Scientist: The target is a head-to-tail connector protein, possibly a single domain of it: MIFARPVWADNRKSPLPDVIPLREAPFAGDGIRLQNGAELLVIRRTFLELPDDPAQASGHVDLILTVREK

The starting binder is a nanobody: QVQLQESGGGLVQPGGSLRLSCAASGFTGEDLLMSWVRQAPGKGLEVVSDINVVIKSIYYADSVRGRFTISRDNAKNTLYLQMNSLKPEDTAVYYCAKVEQTSSLRPRKYRGPGTQVTVSS

Computed backbone of the complex, before any changes:
């Protein structure tokens, strides 16, 4: 399970969920449909390094998804 | 104080059915993911099924698809697994798991103590 944080590719201020659980990292061009019916297009993915300290690794997000409305 | 408690495990003959329940209490964050995970003797953990609250989707492992049904009762804070057409290969400890988002913006993962399911003649 991968935990992703979506961010808008532009200066939009519409709310996004803080974290999306995903079975695999989406590629650019993939779509994500949110529970509220909004459809997101993945523009870019940025993987984050795990902390060296195992105690700090718990609860982090694995990647940032740069998205726009589809 | 957060708790997950599984129940409904037991001994059943092949072809039989069981319904697992997981009572959740003490959670204050937003639910992200609710799962059933199993561990067969001498094997690693396998995700059997989950409910993704954020994208409103349900997952089943290929080994259980068509036989098992995950469901959720939000009013009772309870997760269920209906297991039909049980096989000896389904023998495992079944764990309820949850991921929640708290005010710290970090997801937190929890797992219950598990319930034993044994499928044998």
């Amino acid at each position: 399970m991968i935990f992703a944080r979506p961010v808008w590719a532009d200066n939009r201020k519409s709310p996004l969920p803080d974290v999306i659980p995903l079975r695999e990292a989406p590629f650019a061009g993939d779509g994500i449909r949110l529970q509220n019916g909004a459809e997101l297009l993945v523009i870019r993915r940025t993987f984050l390094e795990l902390p060296d300290d195992p105690a700090q690794a718990s609860g982090h997000v694995d990647l940032i998804l740069t998205v726009r409305e589809k | 104080q957060v708790q997950l408690q599984e129940s409904g495990g037991g001994l059943v003959q092949p072809g039989g059915s069981l319904r697992l329940s997981c009572a959740a209490s003490g959670f204050t964050g937003e639910d992200l993911l609710m799962s059933w995970v199993r561990q067969a003797p001498g094997k690693g953990l396998e995700v059997v099924s989950d409910i993704n609250v954020v994208i409103k989707s349900i997952y089943y492992a290929d080994s259980v698809r068509g036989r098992f049904t995950i469901s959720r009762d939000n009013a009772k804070n309870t997760l269920y697994l209906q297991m039909n057409s049980l096989k000896p290969e389904d023998t495992a400890v079944y764990y309820c798991a949850k991921v929640e988002q708290t005010s710290s913006l970090r997801p937190r993962k929890y797992r219950g103590p598990g319930t034993q399911v044994t499928v044998s003649s």

Where do they meet?

Colleague: The binder's CDR1 lies against target M1, V19 and P21, CDR2 against the stretch from P17 to R23 and against Q35, and CDR3 around F3. Numbering is sequential along each chain, with no antibody scheme. However plausible they sound, these structures and binding effects are computed, not measured.

Scientist: Is the K109P mutant worse at binding than the starting design?

Colleague: Yes, it's predicted to be worse. K109 in CDR3 rests against target F3, and with proline there is no reliable placement of the binder. Proline shortens the side chain and constrains the backbone, and either could be responsible.

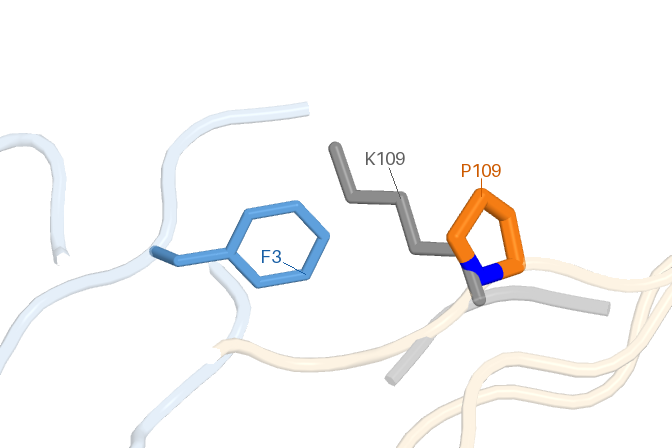
K109P beside target F3, with the old side chain gray, the new one orange and the target residue blue. Here and below, any dashes link polar atoms that lie close in one sampled model; the discussion ignores those that don't recur across predictions.

Scientist: Tell me whether L32Y affects how the binder binds the target.

Colleague: It seems to: predicted binding weakens. This CDR1 leucine nestles against target V19 and P21, while the mutant's binding position is uncertain. That small nonpolar patch may not accommodate a bulky ring.

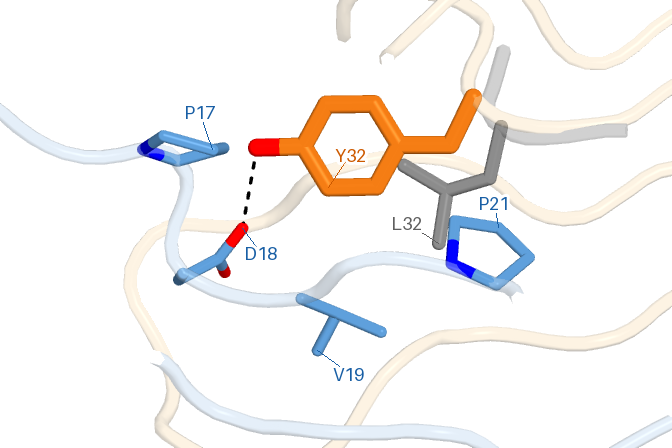
L32Y with target P17, D18, V19 and P21.

Scientist: Before I put L33K on the order sheet, does it hurt binding?

Colleague: Yes, binding is expected to suffer. L33, also in CDR1, touches target M1, and the lysine mutant has no dependable fit. A charge probably sits poorly against methionine's greasy side chain.

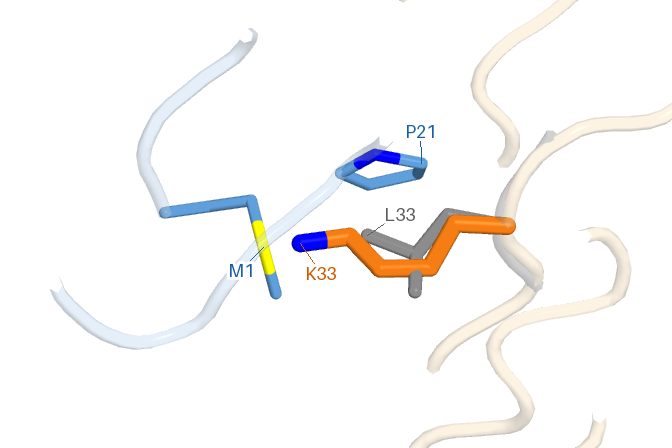
L33K overlaid on the starting pose, with target M1 and P21.

Scientist: Is L105T worse than the starting design?

Colleague: No, they're predicted to be comparable. Leucine at this CDR3 position only grazes target R5, and threonine grazes R5 and G59, so there seems little to lose. The starting design remains the current lead.

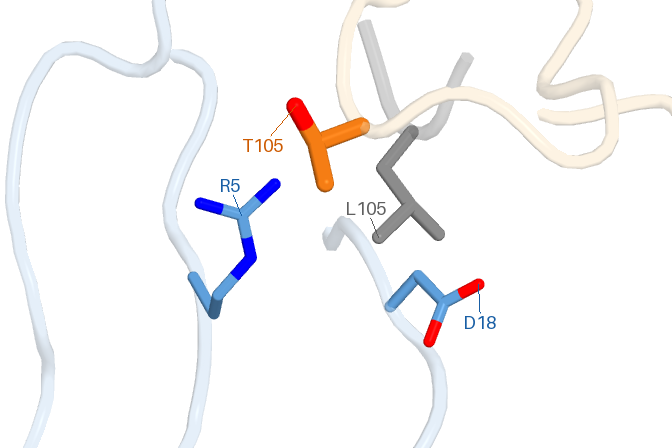
L105T with target R5 and D18.

Scientist: Does V54Q affect binding?

Colleague: It seems to: modelled binding weakens. V54 in CDR2 tucks against target P17, I20 and P21, and its backbone hydrogen-bonds to that of Q35. The mutant can't be placed with confidence, perhaps because a longer, polar side chain doesn't suit those nonpolar neighbours.

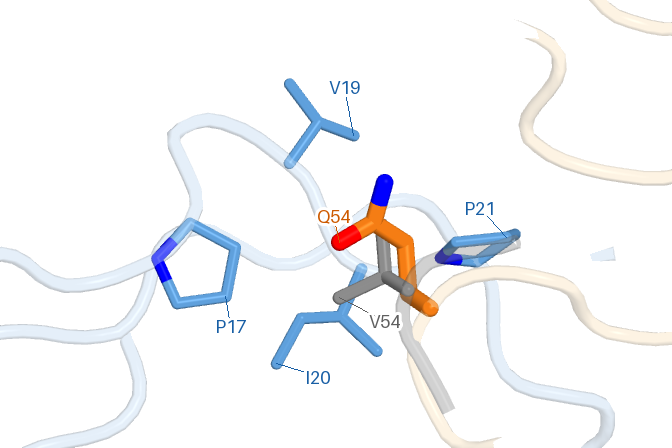
V54Q with target P17, V19, I20 and P21.

Scientist: Before I order the same change next door, does V53Q hurt?

Colleague: No, it's actually predicted to help. Both residues merely brush target Q35, and binder K109 loses its contact with target F3, so the contacts don't explain the gain. The V53Q mutant becomes the current lead.

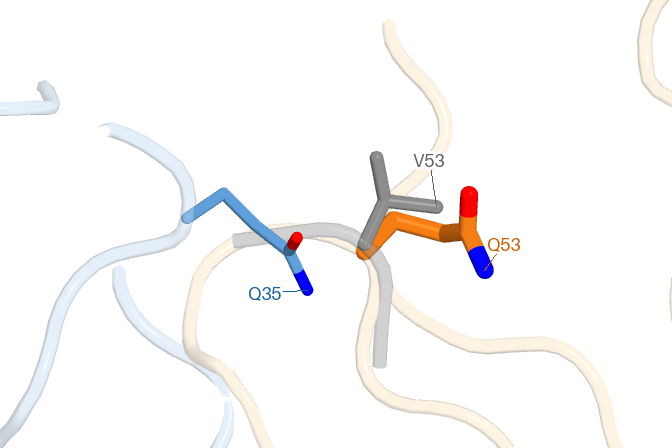
V53Q beside target Q35.

Scientist: Is Y59R worse at binding than the current lead?

Colleague: Yes, far worse in the prediction. The CDR2 tyrosine lies against target R23, and no convincing complex emerges with arginine. An aromatic ring is a good partner for R23, whereas another positive charge probably repels it.

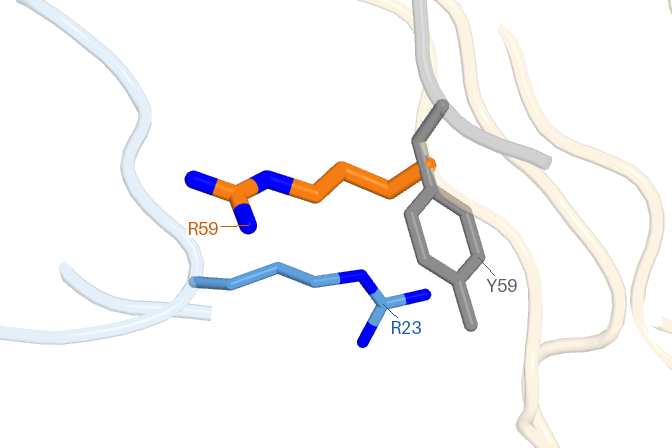
Y59R beside target R23.

Scientist: Tell me whether D50I affects binding.

Colleague: It seems to: predicted binding falls sharply. D50 in CDR2 forms a salt bridge with the same target R23. The mutant's contacts are uncertain, but isoleucine has no charge to offer, which is the likely cause.

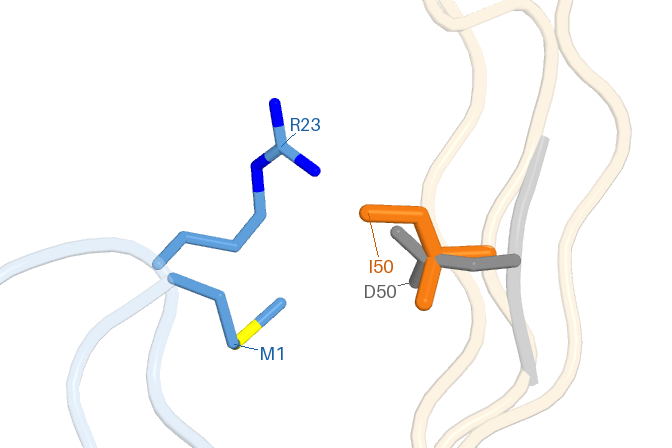
D50I overlaid on the lead's pose, with target M1 and R23.

Scientist: Before I55L goes on the order sheet, does it hurt?

Colleague: Yes, computed binding suffers. This CDR2 isoleucine contacts target I32, while leucine meets I20 instead. Binder K109 regains target F3, but binder V54 loses its backbone hydrogen bond to Q35. Side-chain shape may help position the loop.

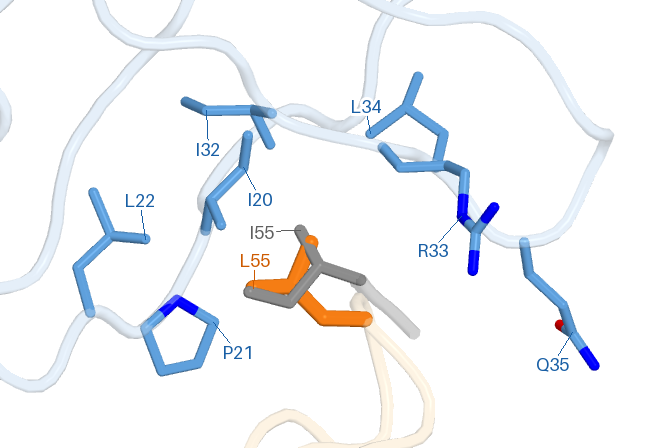
I55L with target I20 to L22 and I32 to Q35.

Scientist: Is D50W worse than the current lead?

Colleague: Yes, it's predicted to be much worse. Tryptophan can't replace aspartate's salt bridge to target R23, and the binder has no clear placement. As with isoleucine, hydrophobic bulk appears no substitute for the charge.

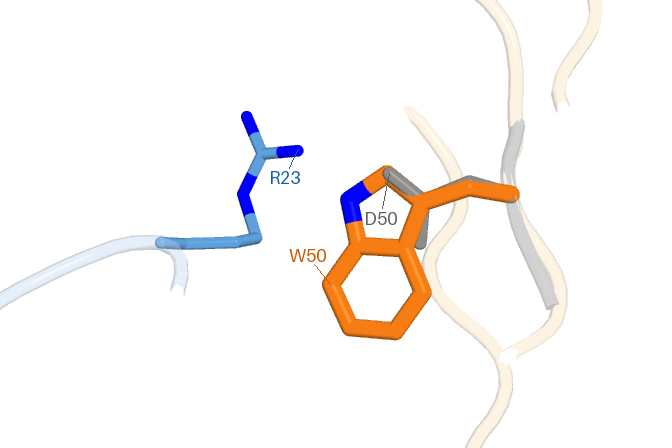
D50W overlaid on the lead's pose, with target R23.

Scientist: Does V54Q affect binding now that Q53 is in place?

Colleague: It seems to: predicted binding weakens greatly. Valine still sits against target P17, I20 and P21 in the current lead, and glutamine again leaves the complex uncertain. The neighbouring change apparently does nothing to make this patch accept a polar residue.

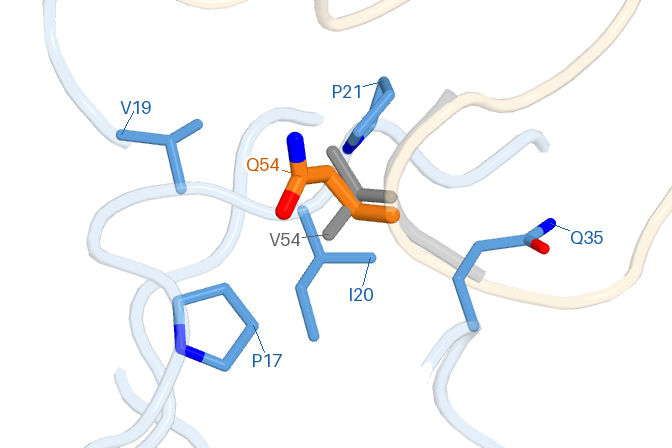
V54Q with target P17, V19, I20, P21 and Q35.

Scientist: Before I order L33F, tell me: does it hurt binding?

Colleague: No, it's expected to help. Phenylalanine keeps leucine's contact with target M1 and also reaches P21. In CDR3, S104 gains a backbone hydrogen bond to target H60, and R106 settles against target F3. Which of these matters is unclear. L33F joins V53Q in the current lead.

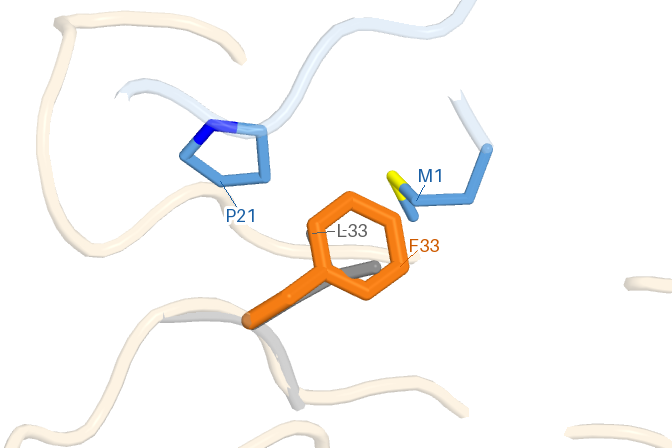
L33F with target M1 and P21.

Scientist: Is Q53G worse than that lead?

Colleague: Yes, it's modelled as worse. Position 53 still only skims target Q35, but binder L32 trades target V19 for F3, and binder S104 loses its bond to H60. Glycine's flexibility may let the binder shift.

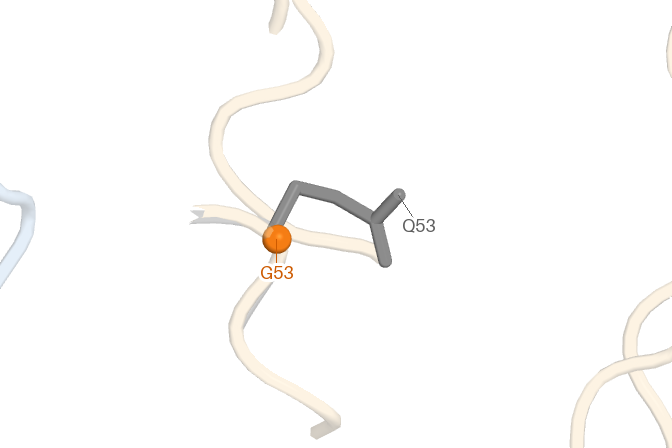
Q53G, with no target residue near enough to be drawn.

Scientist: Tell me whether R106K affects binding.

Colleague: It seems to: predicted binding weakens. The CDR3 arginine leans on target F3 and H60 and forms a salt bridge with D62. Lysine instead lies against target G59, making a backbone-to-backbone hydrogen bond, and the S104 bond to H60 disappears. Arginine's reach and flat tip probably matter as well as its charge.

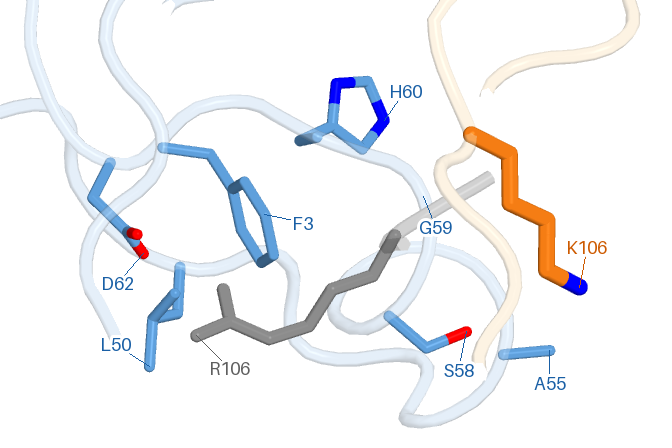
R106K with target residues including F3, G59, H60 and D62.

Scientist: Before I add Y59W to the order, does it hurt?

Colleague: Yes, binding is predicted to suffer. Tryptophan lies against target R23 as tyrosine does, but binder S104 loses its bond to H60. The larger ring might alter how the binder sits.

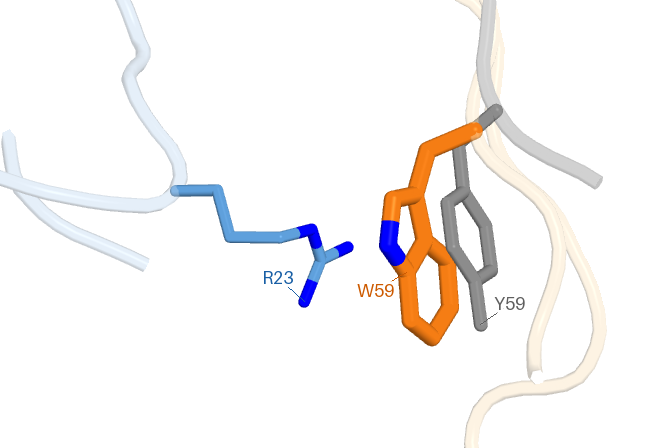
Y59W beside target R23.

Scientist: Is K56V worse at binding than the current lead?

Colleague: No, it's predicted to be better. Either residue at this CDR2 position contacts target R33 and Q35 and hydrogen-bonds to R33 through the backbones. The contacts don't explain the difference, though valine favors strand geometry and removes a positive charge beside an arginine. K56V is carried forward with V53Q and L33F.

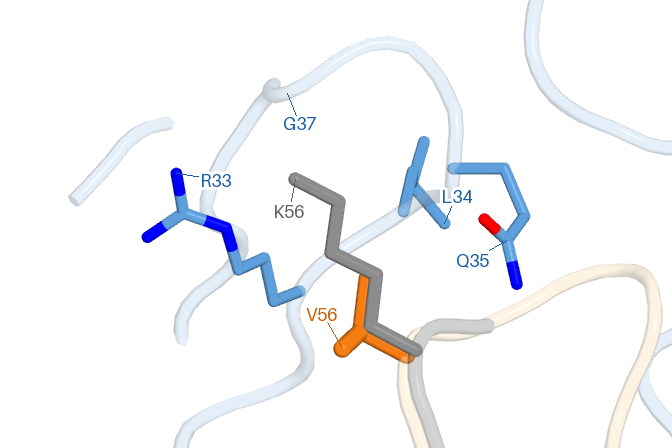
K56V with target R33, L34, Q35 and G37.

Scientist: Does F33G affect binding?

Colleague: It doesn't appear to: predicted binding is about the same. Glycine gives up the ring's contacts with target M1 and P21 and makes no lasting ones of its own. The contacts don't account for this result, which cautions against crediting the L33F gain to packing alone. The current lead keeps F33.

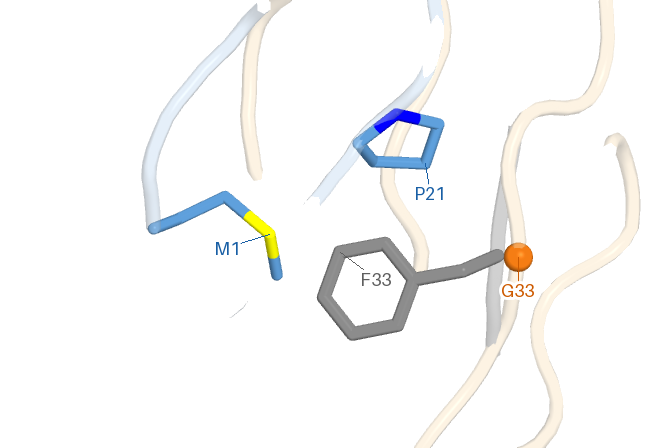
F33G with target M1 and P21.

Scientist: Before I put S104I on the sheet, does it hurt?

Colleague: Yes, modelled binding suffers. The CDR3 serine has a backbone hydrogen bond to target H60, whereas isoleucine holds no consistent contact, and binder R106 comes off target F3. A bulky, branched residue may reshape the loop.

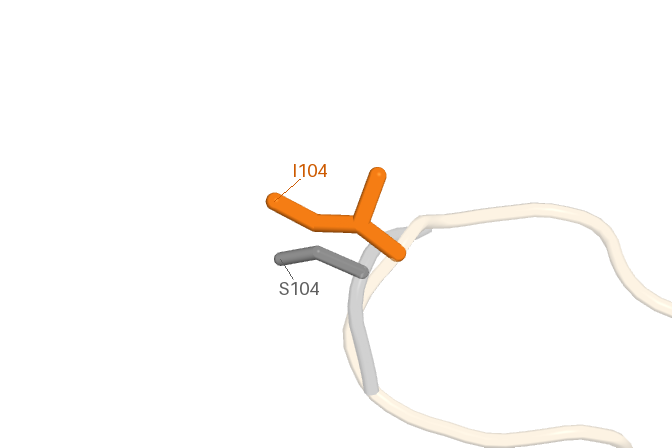
S104I, with no target residue near enough to be drawn.

Scientist: Is I55V worse than the current lead?

Colleague: Yes, it's predicted to be worse. In this lead, I55 touches target I20 and I32 and makes a backbone hydrogen bond to Q35. Valine keeps all of that, though binder R106 loses contact with target H60. The local contacts give no clear reason, but valine may fill the space less well.

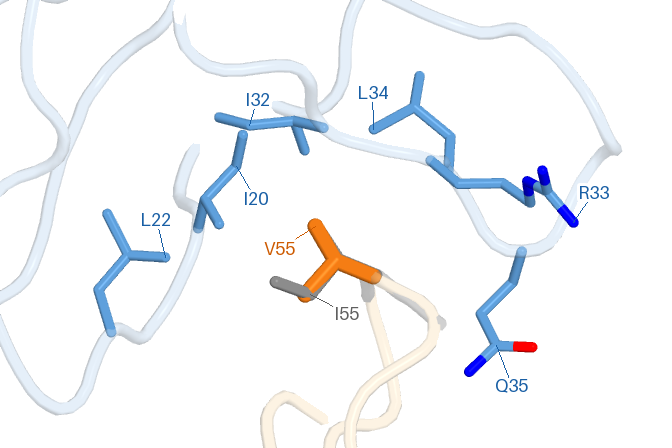
I55V with target I20, L22 and I32 to Q35.

Scientist: Which design ranks best overall?

Colleague: The one carrying L33F, V53Q and K56V, which has a confidently modelled interface and is predicted to bind far better than the start: QVQLQESGGGLVQPGGSLRLSCAASGFTGEDLFMSWVRQAPGKGLEVVSDINQVIVSIYYADSVRGRFTISRDNAKNTLYLQMNSLKPEDTAVYYCAKVEQTSSLRPRKYRGPGTQVTVSS

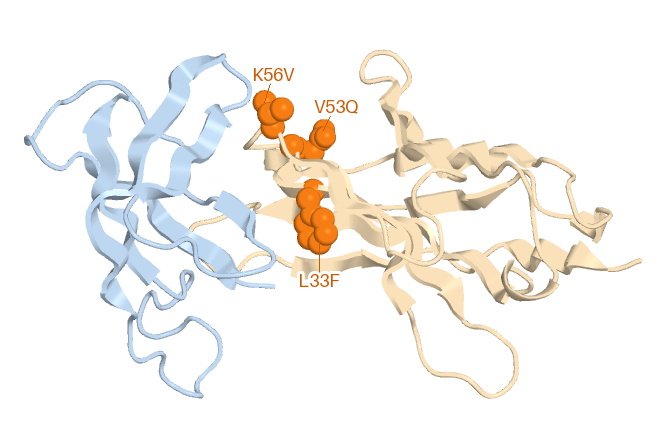
The whole complex, with the target pale blue, the binder pale orange and the L33F, V53Q and K56V side chains as orange spheres.

Scientist: So what does this target want from a binder?

Colleague: The predictions favor an interface built around CDR2. Target R23 wants an acid at binder position 50 and an aromatic ring at 59, with tyrosine ahead of tryptophan. The target's nonpolar P17, I20, P21 and I32 suit V54 and I55, and backbone hydrogen bonds tie that loop to target R33 and Q35. Valine beats lysine at 56, and glutamine beats valine and glycine at 53 despite hardly touching the target.

In CDR3, they favor R106 against target F3, H60 and D62, with serine at 104. In CDR1, leucine suits 32, while phenylalanine and glycine fare alike at 33. Position 105 accepts leucine or threonine.

The largest predicted losses come from removing the acid at 50, putting arginine at 59 or placing glutamine at 54. Lysine at 33, tyrosine at 32, isoleucine at 104 and proline at 109 are also best avoided, as are even the conservative changes I55L, I55V and R106K.